Student: The target is [ribosomal protein bS18]-alanine N-acetyltransferase from Acidobacteriota.

Target sequence: MLAIEQASFTNPWTRDMYLAELENRGVSYCFLARNDAGRVVGFCSFWRILDELHINNLAVLPEHRRTGVGSALLAHVLKEGERLGAHRATLEVRRSNDAARLLYERFGFSVRGVRQAYYTGPVEDALVLWREGLTAAAGS

Starting minibinder: QSYDEELFSLSPEQMARLQAMVRAKLDGDEEAMVSTYRALLADASESQEKPLEEIFKFLRDNDGPIFANQ

Co-folded model of the target and the binder:
């Protein structure tokens, strides 16, 4: 972000290209997961900015928490991010949410930072997680 | 259990409104959740209308979706 903004002051074409990416290719996405009856039982929202996949929400119904729907959504989102040209992925999670953190760590994410008082209701820090390498080379 | 996945796209502005709708749900603010949904729907293409309605119902009709990023 900062390097792009600095470049836009010296080259307006790079700013226009960045804005076009947000409007055309950096566009946001949602995966919905449906059960056999067609009911939505989970969703994941995400977007790609430059080479980064940003996962915004991953939500599942409580009665489906042990059916693997969250893992399936995450796997599909990471695969789609790779197809869209992302090389790494990031997200935030409540510091207290150990189950989610362990899920993400199984998918190759690591804690890389903390955002103080990021969440409200209650106020809580966020862990910032990153996964490097969304290509097949990341798993080798 | 098998699950069907559906992918759809949103503009960055539409995603910001979706995030605000989720925040309103988490804060227990039903009126804000509904007003944010109406703003989303007003800007939605035909292909976006059904998936957005289903996300809204997912949030409205369930007492506690488990958010892996909350």
């Amino acid at each position: 972000m900062l390097a792009i903004e600095q470049a836009s002051f010296t080259n307006p074409w790079t700013r226009d290209m960045y804005l076009a990416e947000l409007e055309n290719r950096g566009v946001s996405y949602c995966f919905l997961a449906r059960n056999d009856a067609g009911r939505v039982v989970g969703f994941c929202s995400f977007w790609r900015i430059l080479d980064e996949l940003h996962i915004n929400n991953l939500a599942v119904l409580p009665e489906h928490r042990r059916t693997g729907v969250g893992s399936a959504l995450l796997a599909h989102v990471l695969k789609e991010g790779e197809r869209l040209g992302a090389h790494r992925a990031t997200l935030e999670v409540r510091r207290s949410n150990d189950a989610a953190r362990l899920l993400y760590e199984r998918f190759g994410f690591s804690v890389r930072g903390v955002r103080q008082a990021y969440y409200t209701g209650p106020v809580e820090d966020a862990l910032v997680l990153w996964r490097e390498g969304l290509t097949a080379a990341a798993g080798s | 259990q098998s699950y069907d996945e559906e992918l759809f796209s949103l503009s960055p502005e539409q995603m910001a409104r979706l995030q605000a709708m989720v925040r309103a749900k988490l804060d227990g603010d039903e009126e804000a959740m509904v007003s944010t949904y109406r703003a989303l729907l007003a800007d939605a293409s035909e292909s976006q209308e059904k998936p957005l309605e289903e996300i809204f119902k997912f949030l409205r009709d369930n007492d506690g979706p488990i958010f892996a990023n909350q």

All structures and outcomes here are computed predictions about the interface, not measurements.

What happens with the binder substitutions Leu7 to Tyr, Phe58 to Tyr and Leu59 to Tyr?

Tutor: Leu7 rests against target Tyr29, Phe31, Phe46 and Glu80. Phe58 covers a hydrophobic target patch around Val41, Phe43 and Leu61, while Leu59 has no consistent partner. Predicted binding is far weaker, so the starting design remains the reference. The candidate cannot be placed reliably, leaving no contacts to explain why.

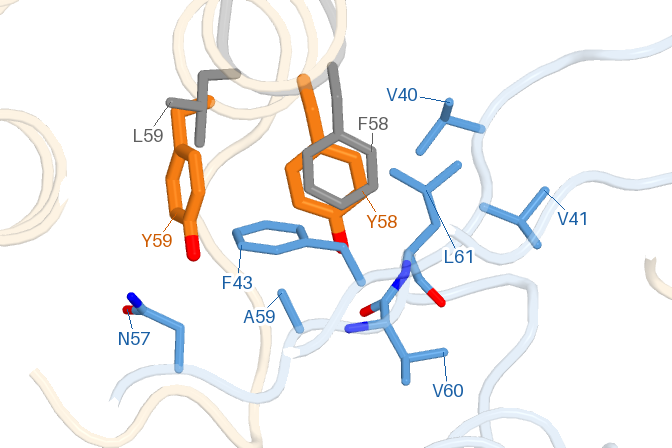
Phe58 to Tyr and Leu59 to Tyr near target Val41, Phe43 and Leu61, with old side chains gray, new ones orange and target residues blue. In every panel, a dashed line is a polar contact in that particular model; the discussion ignores those that don't recur across predictions.

Student: What about Glu6 to Arg with Leu10 to Asn?

Tutor: Both sit in the binder's strand, pairing with the target backbone at Leu32 and Ser28, and Glu6 forms a salt bridge with target Arg34. This scores far below the reference. The binder shifts, both pairings disappear, and Arg6 meets target Glu80, close to Arg83. The charge reversal may upset the strand's alignment.

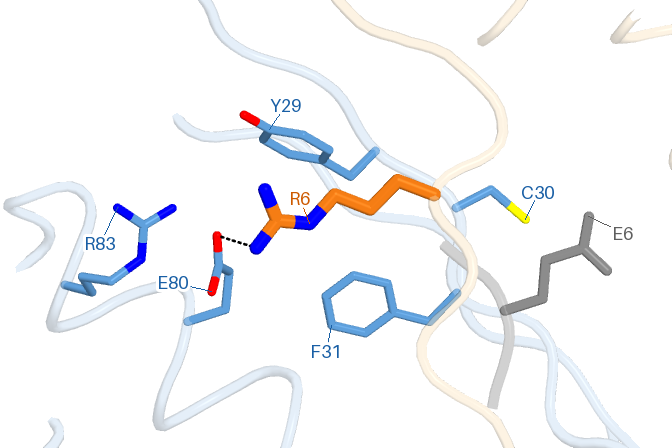
Glu6 to Arg near target Phe31, Glu80 and Arg83, with the old binder overlaid on the new pose.

Student: And Gln19 to Thr?

Tutor: From the first helix, Gln19 touches target Asn56 and hydrogen-bonds to Asn57. Predicted binding is about the same. Threonine bonds to Asn56 instead, apparently an even trade.

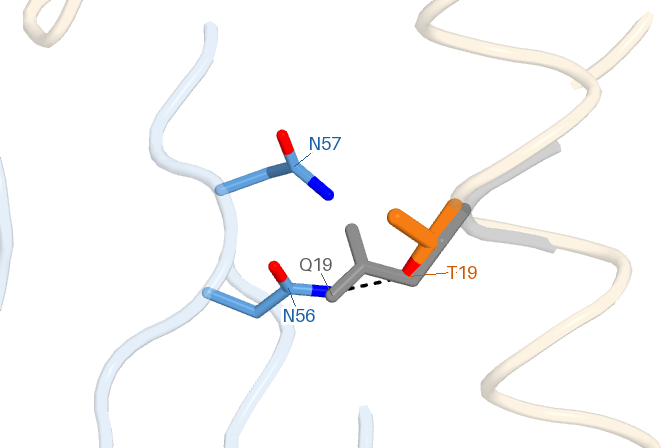
Gln19 to Thr beside target Asn56 and Asn57.

Student: How do Glu30 to Thr, Pro65 to Val and Ile66 to Val fare?

Tutor: Glu30 has no lasting target contact. In the binder's tail, Pro65 grazes the target, while Ile66 pairs with the backbone of target Val60 and touches Pro62 and Arg65. The candidate is predicted to bind better and becomes the reference. Val65 takes over the Val60 pairing and meets target Leu61, while Val66 loosens. Replacing proline frees a backbone NH, which may help, but no substitution is isolated.

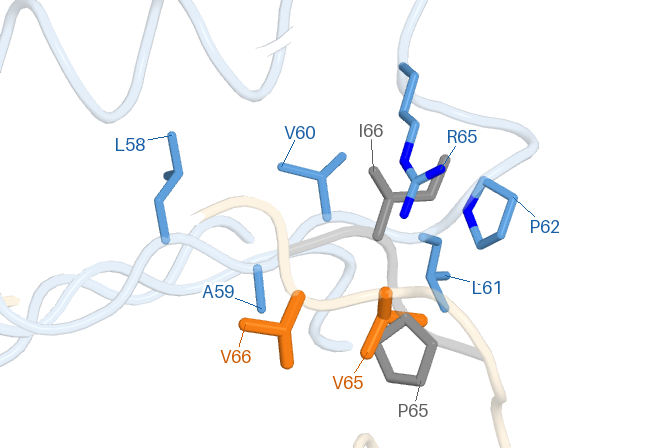
Pro65 to Val and Ile66 to Val near target Val60, Leu61 and Arg65.

Student: What does Leu7 to Met do?

Tutor: Leu7 lies against target Tyr29, Phe31, Phe46 and Glu80. The candidate scores level with the reference, so leucine stays. Methionine keeps all but Phe46, suggesting that another flexible hydrophobic side chain fits.

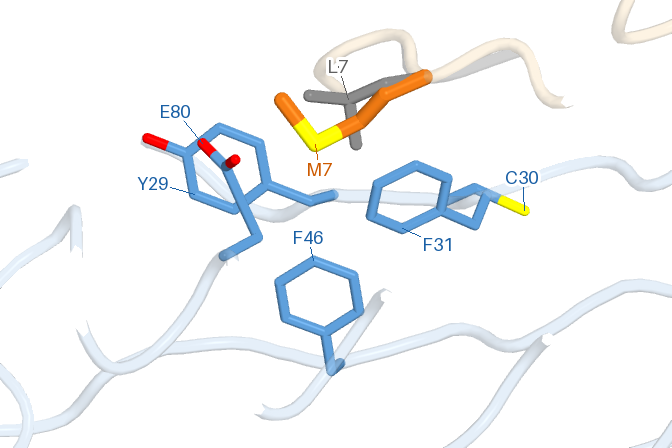
Leu7 to Met among target Tyr29, Phe31, Phe46 and Glu80.

Student: And Ile55 to Thr?

Tutor: Ile55, in the third helix, contacts target Leu32 and Phe43. Predicted binding is stronger, and Thr55 is carried forward. It keeps only Phe43, while binder Asn62 gains a hydrogen bond to target Arg39. A smaller residue might let the helix settle, though the local contacts don't explain the gain.

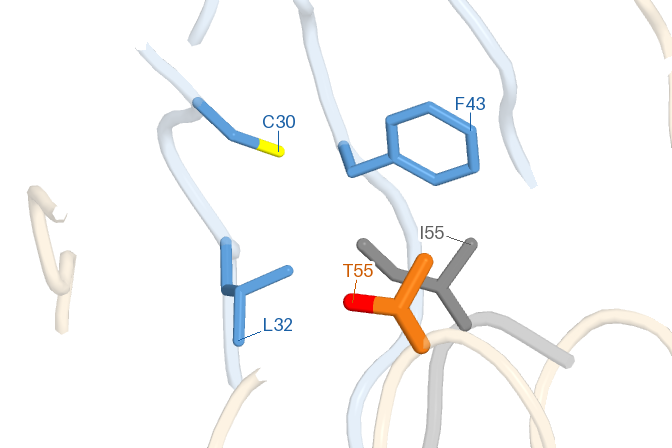
Ile55 to Thr beside target Leu32 and Phe43.

Student: What about Tyr3 to Thr with Phe58 to Leu?

Tutor: Tyr3 touches target Val41 and Val69 and hydrogen-bonds to Thr67; Phe58 spans target Val40 to Phe43 and Ala59 to Leu61. There is little change in silico, and the reference stands. Thr3 moves against target Arg34, and the leucine retains target Val41, Phe43 and Leu61, perhaps the essential part of that patch.

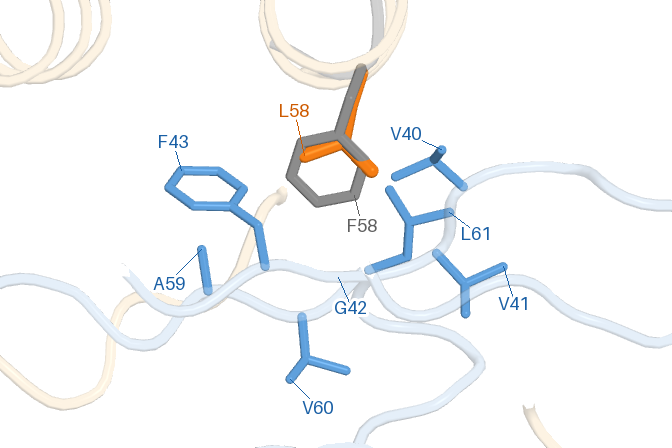
Phe58 to Leu against target Val41, Phe43 and Leu61.

Student: How about Glu6 to Met with Leu7 to Tyr?

Tutor: Glu6 holds the salt bridge to target Arg34, and Leu7 sits among the target's aromatic rings. This candidate underperforms by a wide margin in silico. Met6 keeps the backbone pairing but loses the bridge; Tyr7 hydrogen-bonds to target Glu80 but loses Phe46. Either could be responsible, although Tyr7 also appears in the earlier candidate that could not be placed.

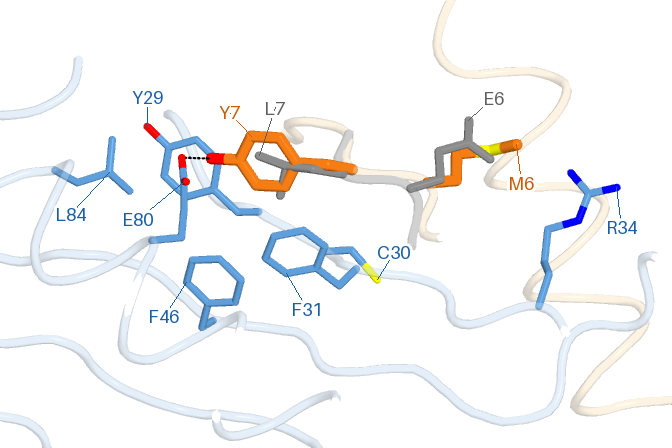
Glu6 to Met and Leu7 to Tyr near target Arg34, Phe46 and Glu80.

Student: And Asp4 to Ala with Phe8 to Leu?

Tutor: They pair with the target backbone at Arg34 and Cys30, and Phe8 also lies across target Cys30 and Leu32. The candidate is predicted to bind worse. Both pairings survive, but Leu8 no longer reaches Leu32. Lost ring coverage may matter, as may removing a negative charge near Arg34.

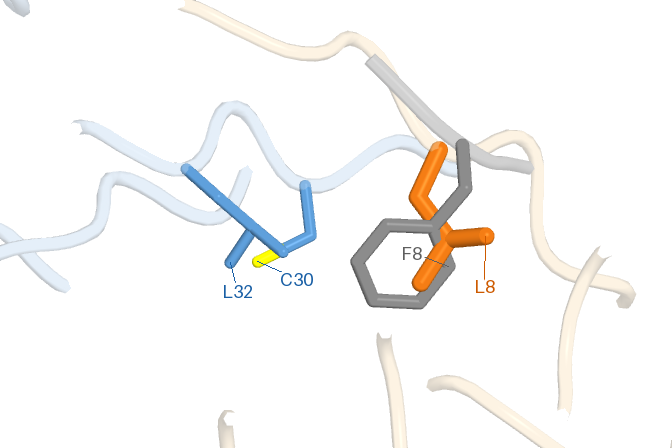
Phe8 to Leu beside target Cys30 and Leu32.

Student: What comes of Ser2 to Leu, Tyr3 to Glu and Asp63 to Glu?

Tutor: Ser2 and Asp63 only brush the target, whereas Tyr3 engages target Val41, Thr67 and Val69. This scores below the reference. Leu2 finds target Ala33 and Ala72, Glu3 turns to target Asp36, and binder Glu63 stays peripheral. Trading an aromatic ring for an acid beside another acid plausibly contributes.

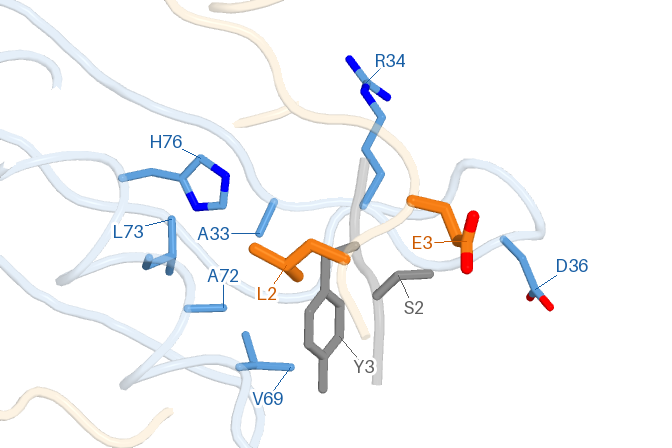
Ser2 to Leu and Tyr3 to Glu near target Ala33, Asp36, Val69 and Ala72.

Student: And Asn62 to Asp?

Tutor: This loop residue hydrogen-bonds to target Arg39 and touches Leu61. Predicted binding is weaker. Aspartate makes a salt bridge with Arg39 but also sits close to target Glu63, so repulsion probably outweighs the attraction.

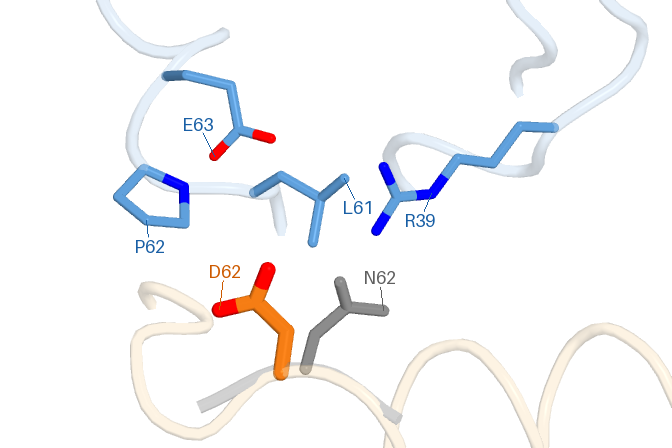
Asn62 to Asp near target Arg39, Leu61 and Glu63.

Student: What about Glu5 to Met with Pro12 to Ala?

Tutor: Glu5, on the strand, lies against target Phe31 and His76, while Pro12 skims target Gly26 and Ser28. The candidate outperforms the reference in silico and replaces it. Met5 keeps its predecessor's partners and adds target Ala33, Ala72 and Leu73; Ala12 remains marginal. Filling this largely nonpolar space between the target's strand and helix is the likely benefit, though the substitutions are not tested separately.

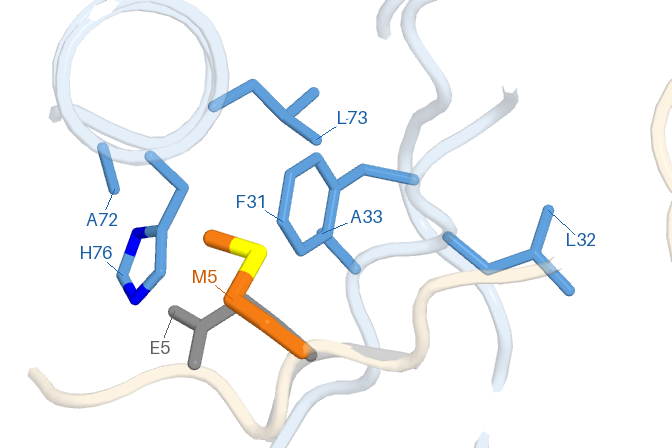
Glu5 to Met among target Phe31, Ala33, Ala72, Leu73 and His76.

Student: How do Leu10 to Phe and Val22 to Phe do?

Tutor: Leu10 pairs with and leans on target Ser28, and Val22 hardly reaches target Phe43 and Asn57. The pair is predicted to bind worse. Phe10 adds target Cys30 and Phe22 presses against Phe43 and Asn57, but the binder's tail loses packing against target Tyr104 and Asn57. The added bulk may displace it.

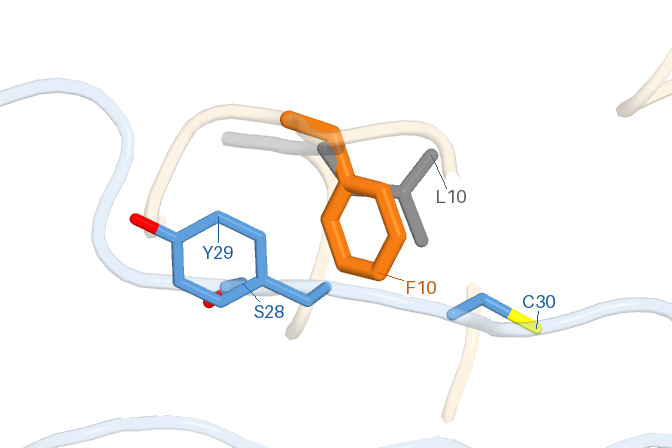
Leu10 to Phe beside target Ser28, Tyr29 and Cys30.

Student: And Tyr3 to Phe with Asp63 to Pro?

Tutor: Tyr3 hydrogen-bonds to target Thr67 and touches Val41 and Val69; Asp63 grazes target Pro62. Predicted binding hardly moves, and neither is kept. Phe3 loses the hydrogen bonding but spreads onto target Gly68 and Ala72, while Pro63 has no stable partner. The hydroxyl appears dispensable.

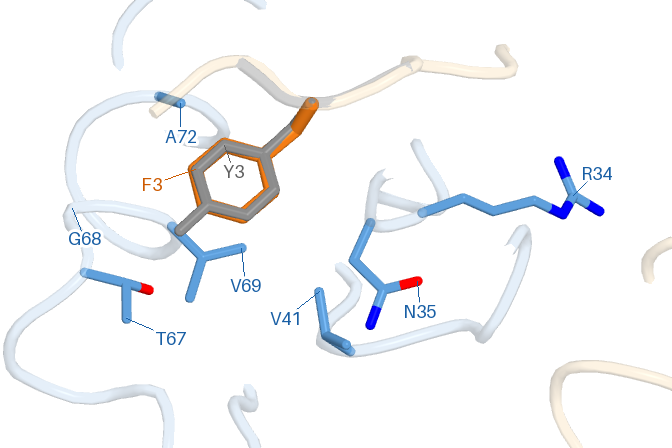
Tyr3 to Phe near target Val41, Thr67, Val69 and Ala72.

Student: What about Ser9 to Met with Val22 to Ser?

Tutor: Ser9 contacts target Tyr29, and Val22 sits at the fringe of target Phe43 and Asn57. This roughly ties with the reference, which stays. Met9 adds target Val27 and Ser22 remains at the fringe, suggesting that neither position is very demanding about these replacements.

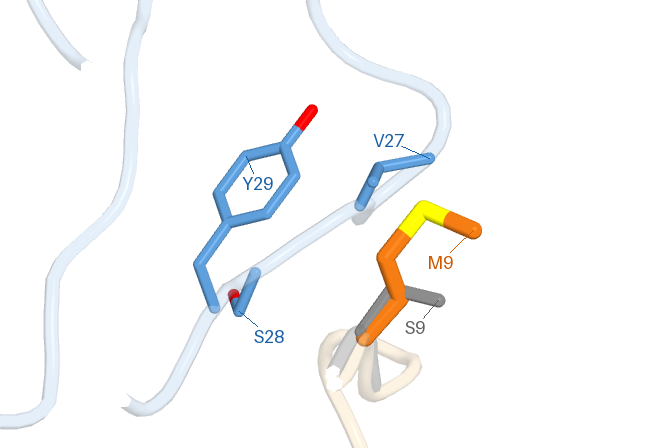
Ser9 to Met beside target Val27 and Tyr29.

Student: How about Gln19 to Phe, Gly64 to Met and Gln70 to Asn?

Tutor: Both glutamines hydrogen-bond to target Asn57, Gln70 also bonds to target Arg94, and Gly64 brushes target Pro62. Predicted binding is similar, leaving the reference in place. Phe19 lies on target Asn56 and Asn57, Met64 reaches target Ala59, and Asn70 engages target Arg94 and Asn97. Lost contacts elsewhere, including the tail's pairing with target Val60, may cancel these gains.

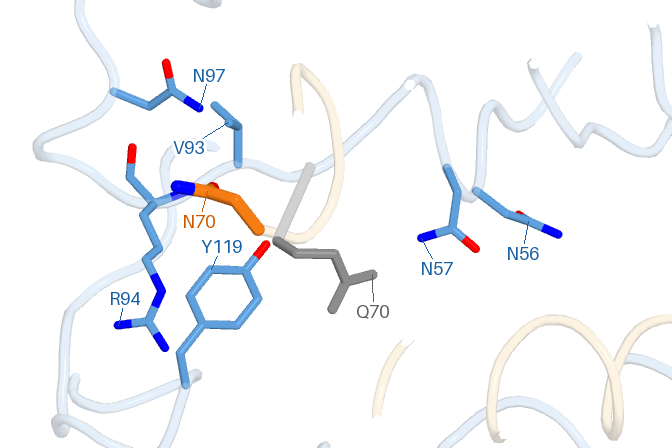
Gln70 to Asn near target Asn57, Arg94 and Asn97.

Student: And Leu18 to Lys with Val65 to Ile?

Tutor: Leu18 lightly touches target Ser45. Val65 by now only skims target Ala59 to Pro62, the Val60 pairing having returned to binder position 66. The candidate scores about even and is not adopted. Lys18 hydrogen-bonds to Ser45 and Ile65 stays loose; small losses elsewhere may offset the new bond.

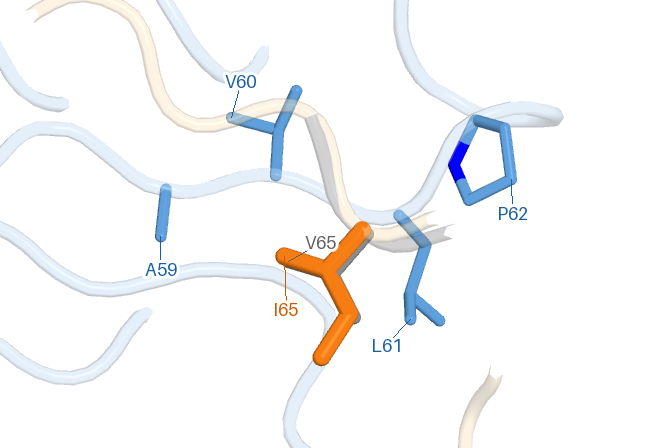
Val65 to Ile alongside target Ala59, Val60, Leu61 and Pro62.

Student: What happens with Glu6 to Met and Val66 to Tyr?

Tutor: Glu6 bridges to target Arg34, while Val66 pairs with target Val60 and touches Pro62 and Arg65. Predicted binding is essentially unchanged, so the reference holds. Met6 rests on target Leu32 and Arg34, and Tyr66 keeps its pairing and hydrogen-bonds to target Asn97. This points toward Tyr7 as the problem in the earlier Met6 candidate, although here binder Asp4 picks up the Arg34 salt bridge and may compensate.

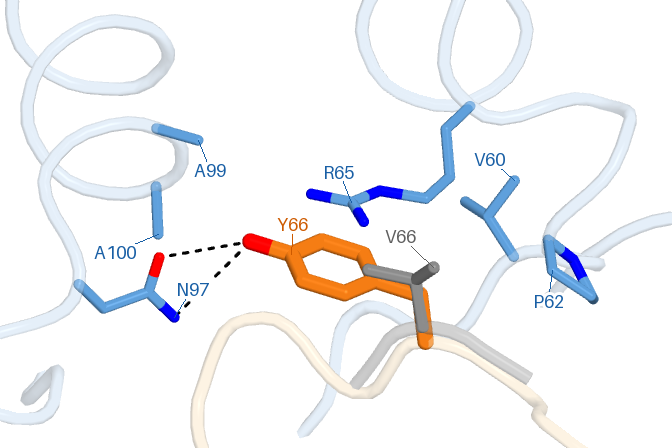
Val66 to Tyr near target Val60, Arg65 and Asn97.

Student: And Gln1 to Ser with Gly64 to Trp?

Tutor: They make only glancing contact, with target Thr67 and Pro62 respectively. The candidate underperforms in silico. Ser1 has no consistent partner, and Trp64 reaches target Ala59, but the binder's helices lose contacts with target Val40, Phe43 and Asn57. A large ring in place of a flexible glycine may push them out of position.

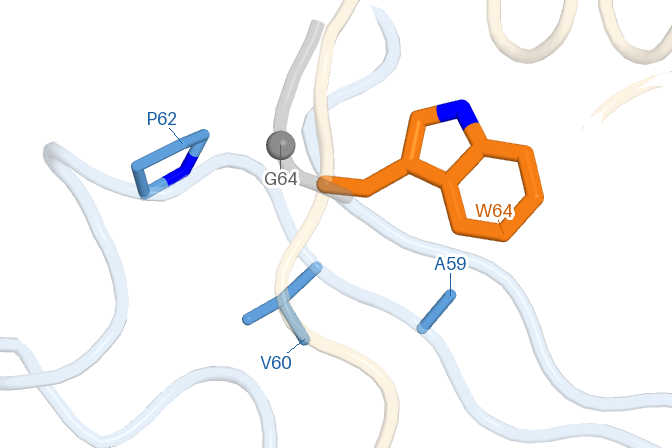
Gly64 to Trp near target Ala59, Val60 and Pro62, with the old binder overlaid on the new pose.

Student: Which design comes out best overall?

Tutor: The one carrying Glu5 to Met, Pro12 to Ala, Glu30 to Thr, Ile55 to Thr, Pro65 to Val and Ile66 to Val. It is predicted to bind far better than the starting design, with a confidently modelled interface.

Its sequence: QSYDMELFSLSAEQMARLQAMVRAKLDGDTEAMVSTYRALLADASESQEKPLEETFKFLRDNDGVVFANQ

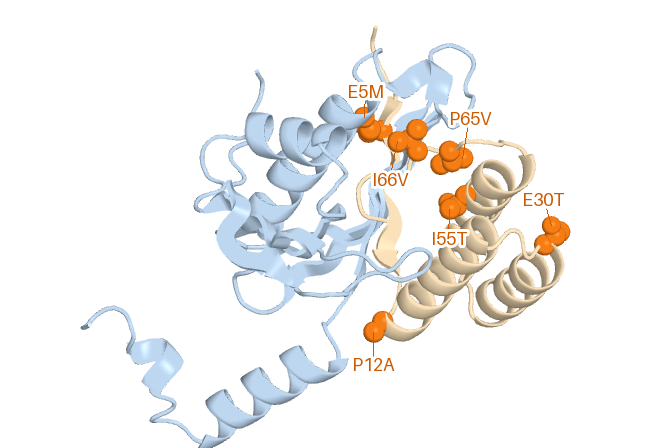
The whole final complex, with the target pale blue, the binder pale orange and side chains that differ from the start as orange spheres.

Student: So what does this target want from a binder?

Tutor: The predictions favor a strand, binder positions 4 to 10, paired with the target backbone from Ser28 to Arg34. Along it they favor methionine at 5 reaching toward target Leu73, leucine or methionine at 7, and phenylalanine at 8. An acid near target Arg34 also seems useful. Just before the strand, tyrosine or phenylalanine suits position 3, though a ring is not essential.

In the third helix, they favor threonine over isoleucine at 55, and phenylalanine or leucine at 58, over target Val41, Phe43 and Leu61. Beyond it, neutral Asn62 suits the mixed charges of target Arg39 and Glu63. The tail pairs with the target backbone at Val60 and Leu58 through Val66 and Ala68, and ends in polar residues that meet target Asn57, Arg94 and Tyr104.

The predictions disfavor aspartate at 62. With less certainty, because these substitutions come in groups, they also disfavor glutamate at 3, arginine at 6, tyrosine at 7, leucine at 8, and large rings at 10, 22 or 64. Extra contacts alone do not promise stronger predicted binding, especially when existing ones are lost in exchange.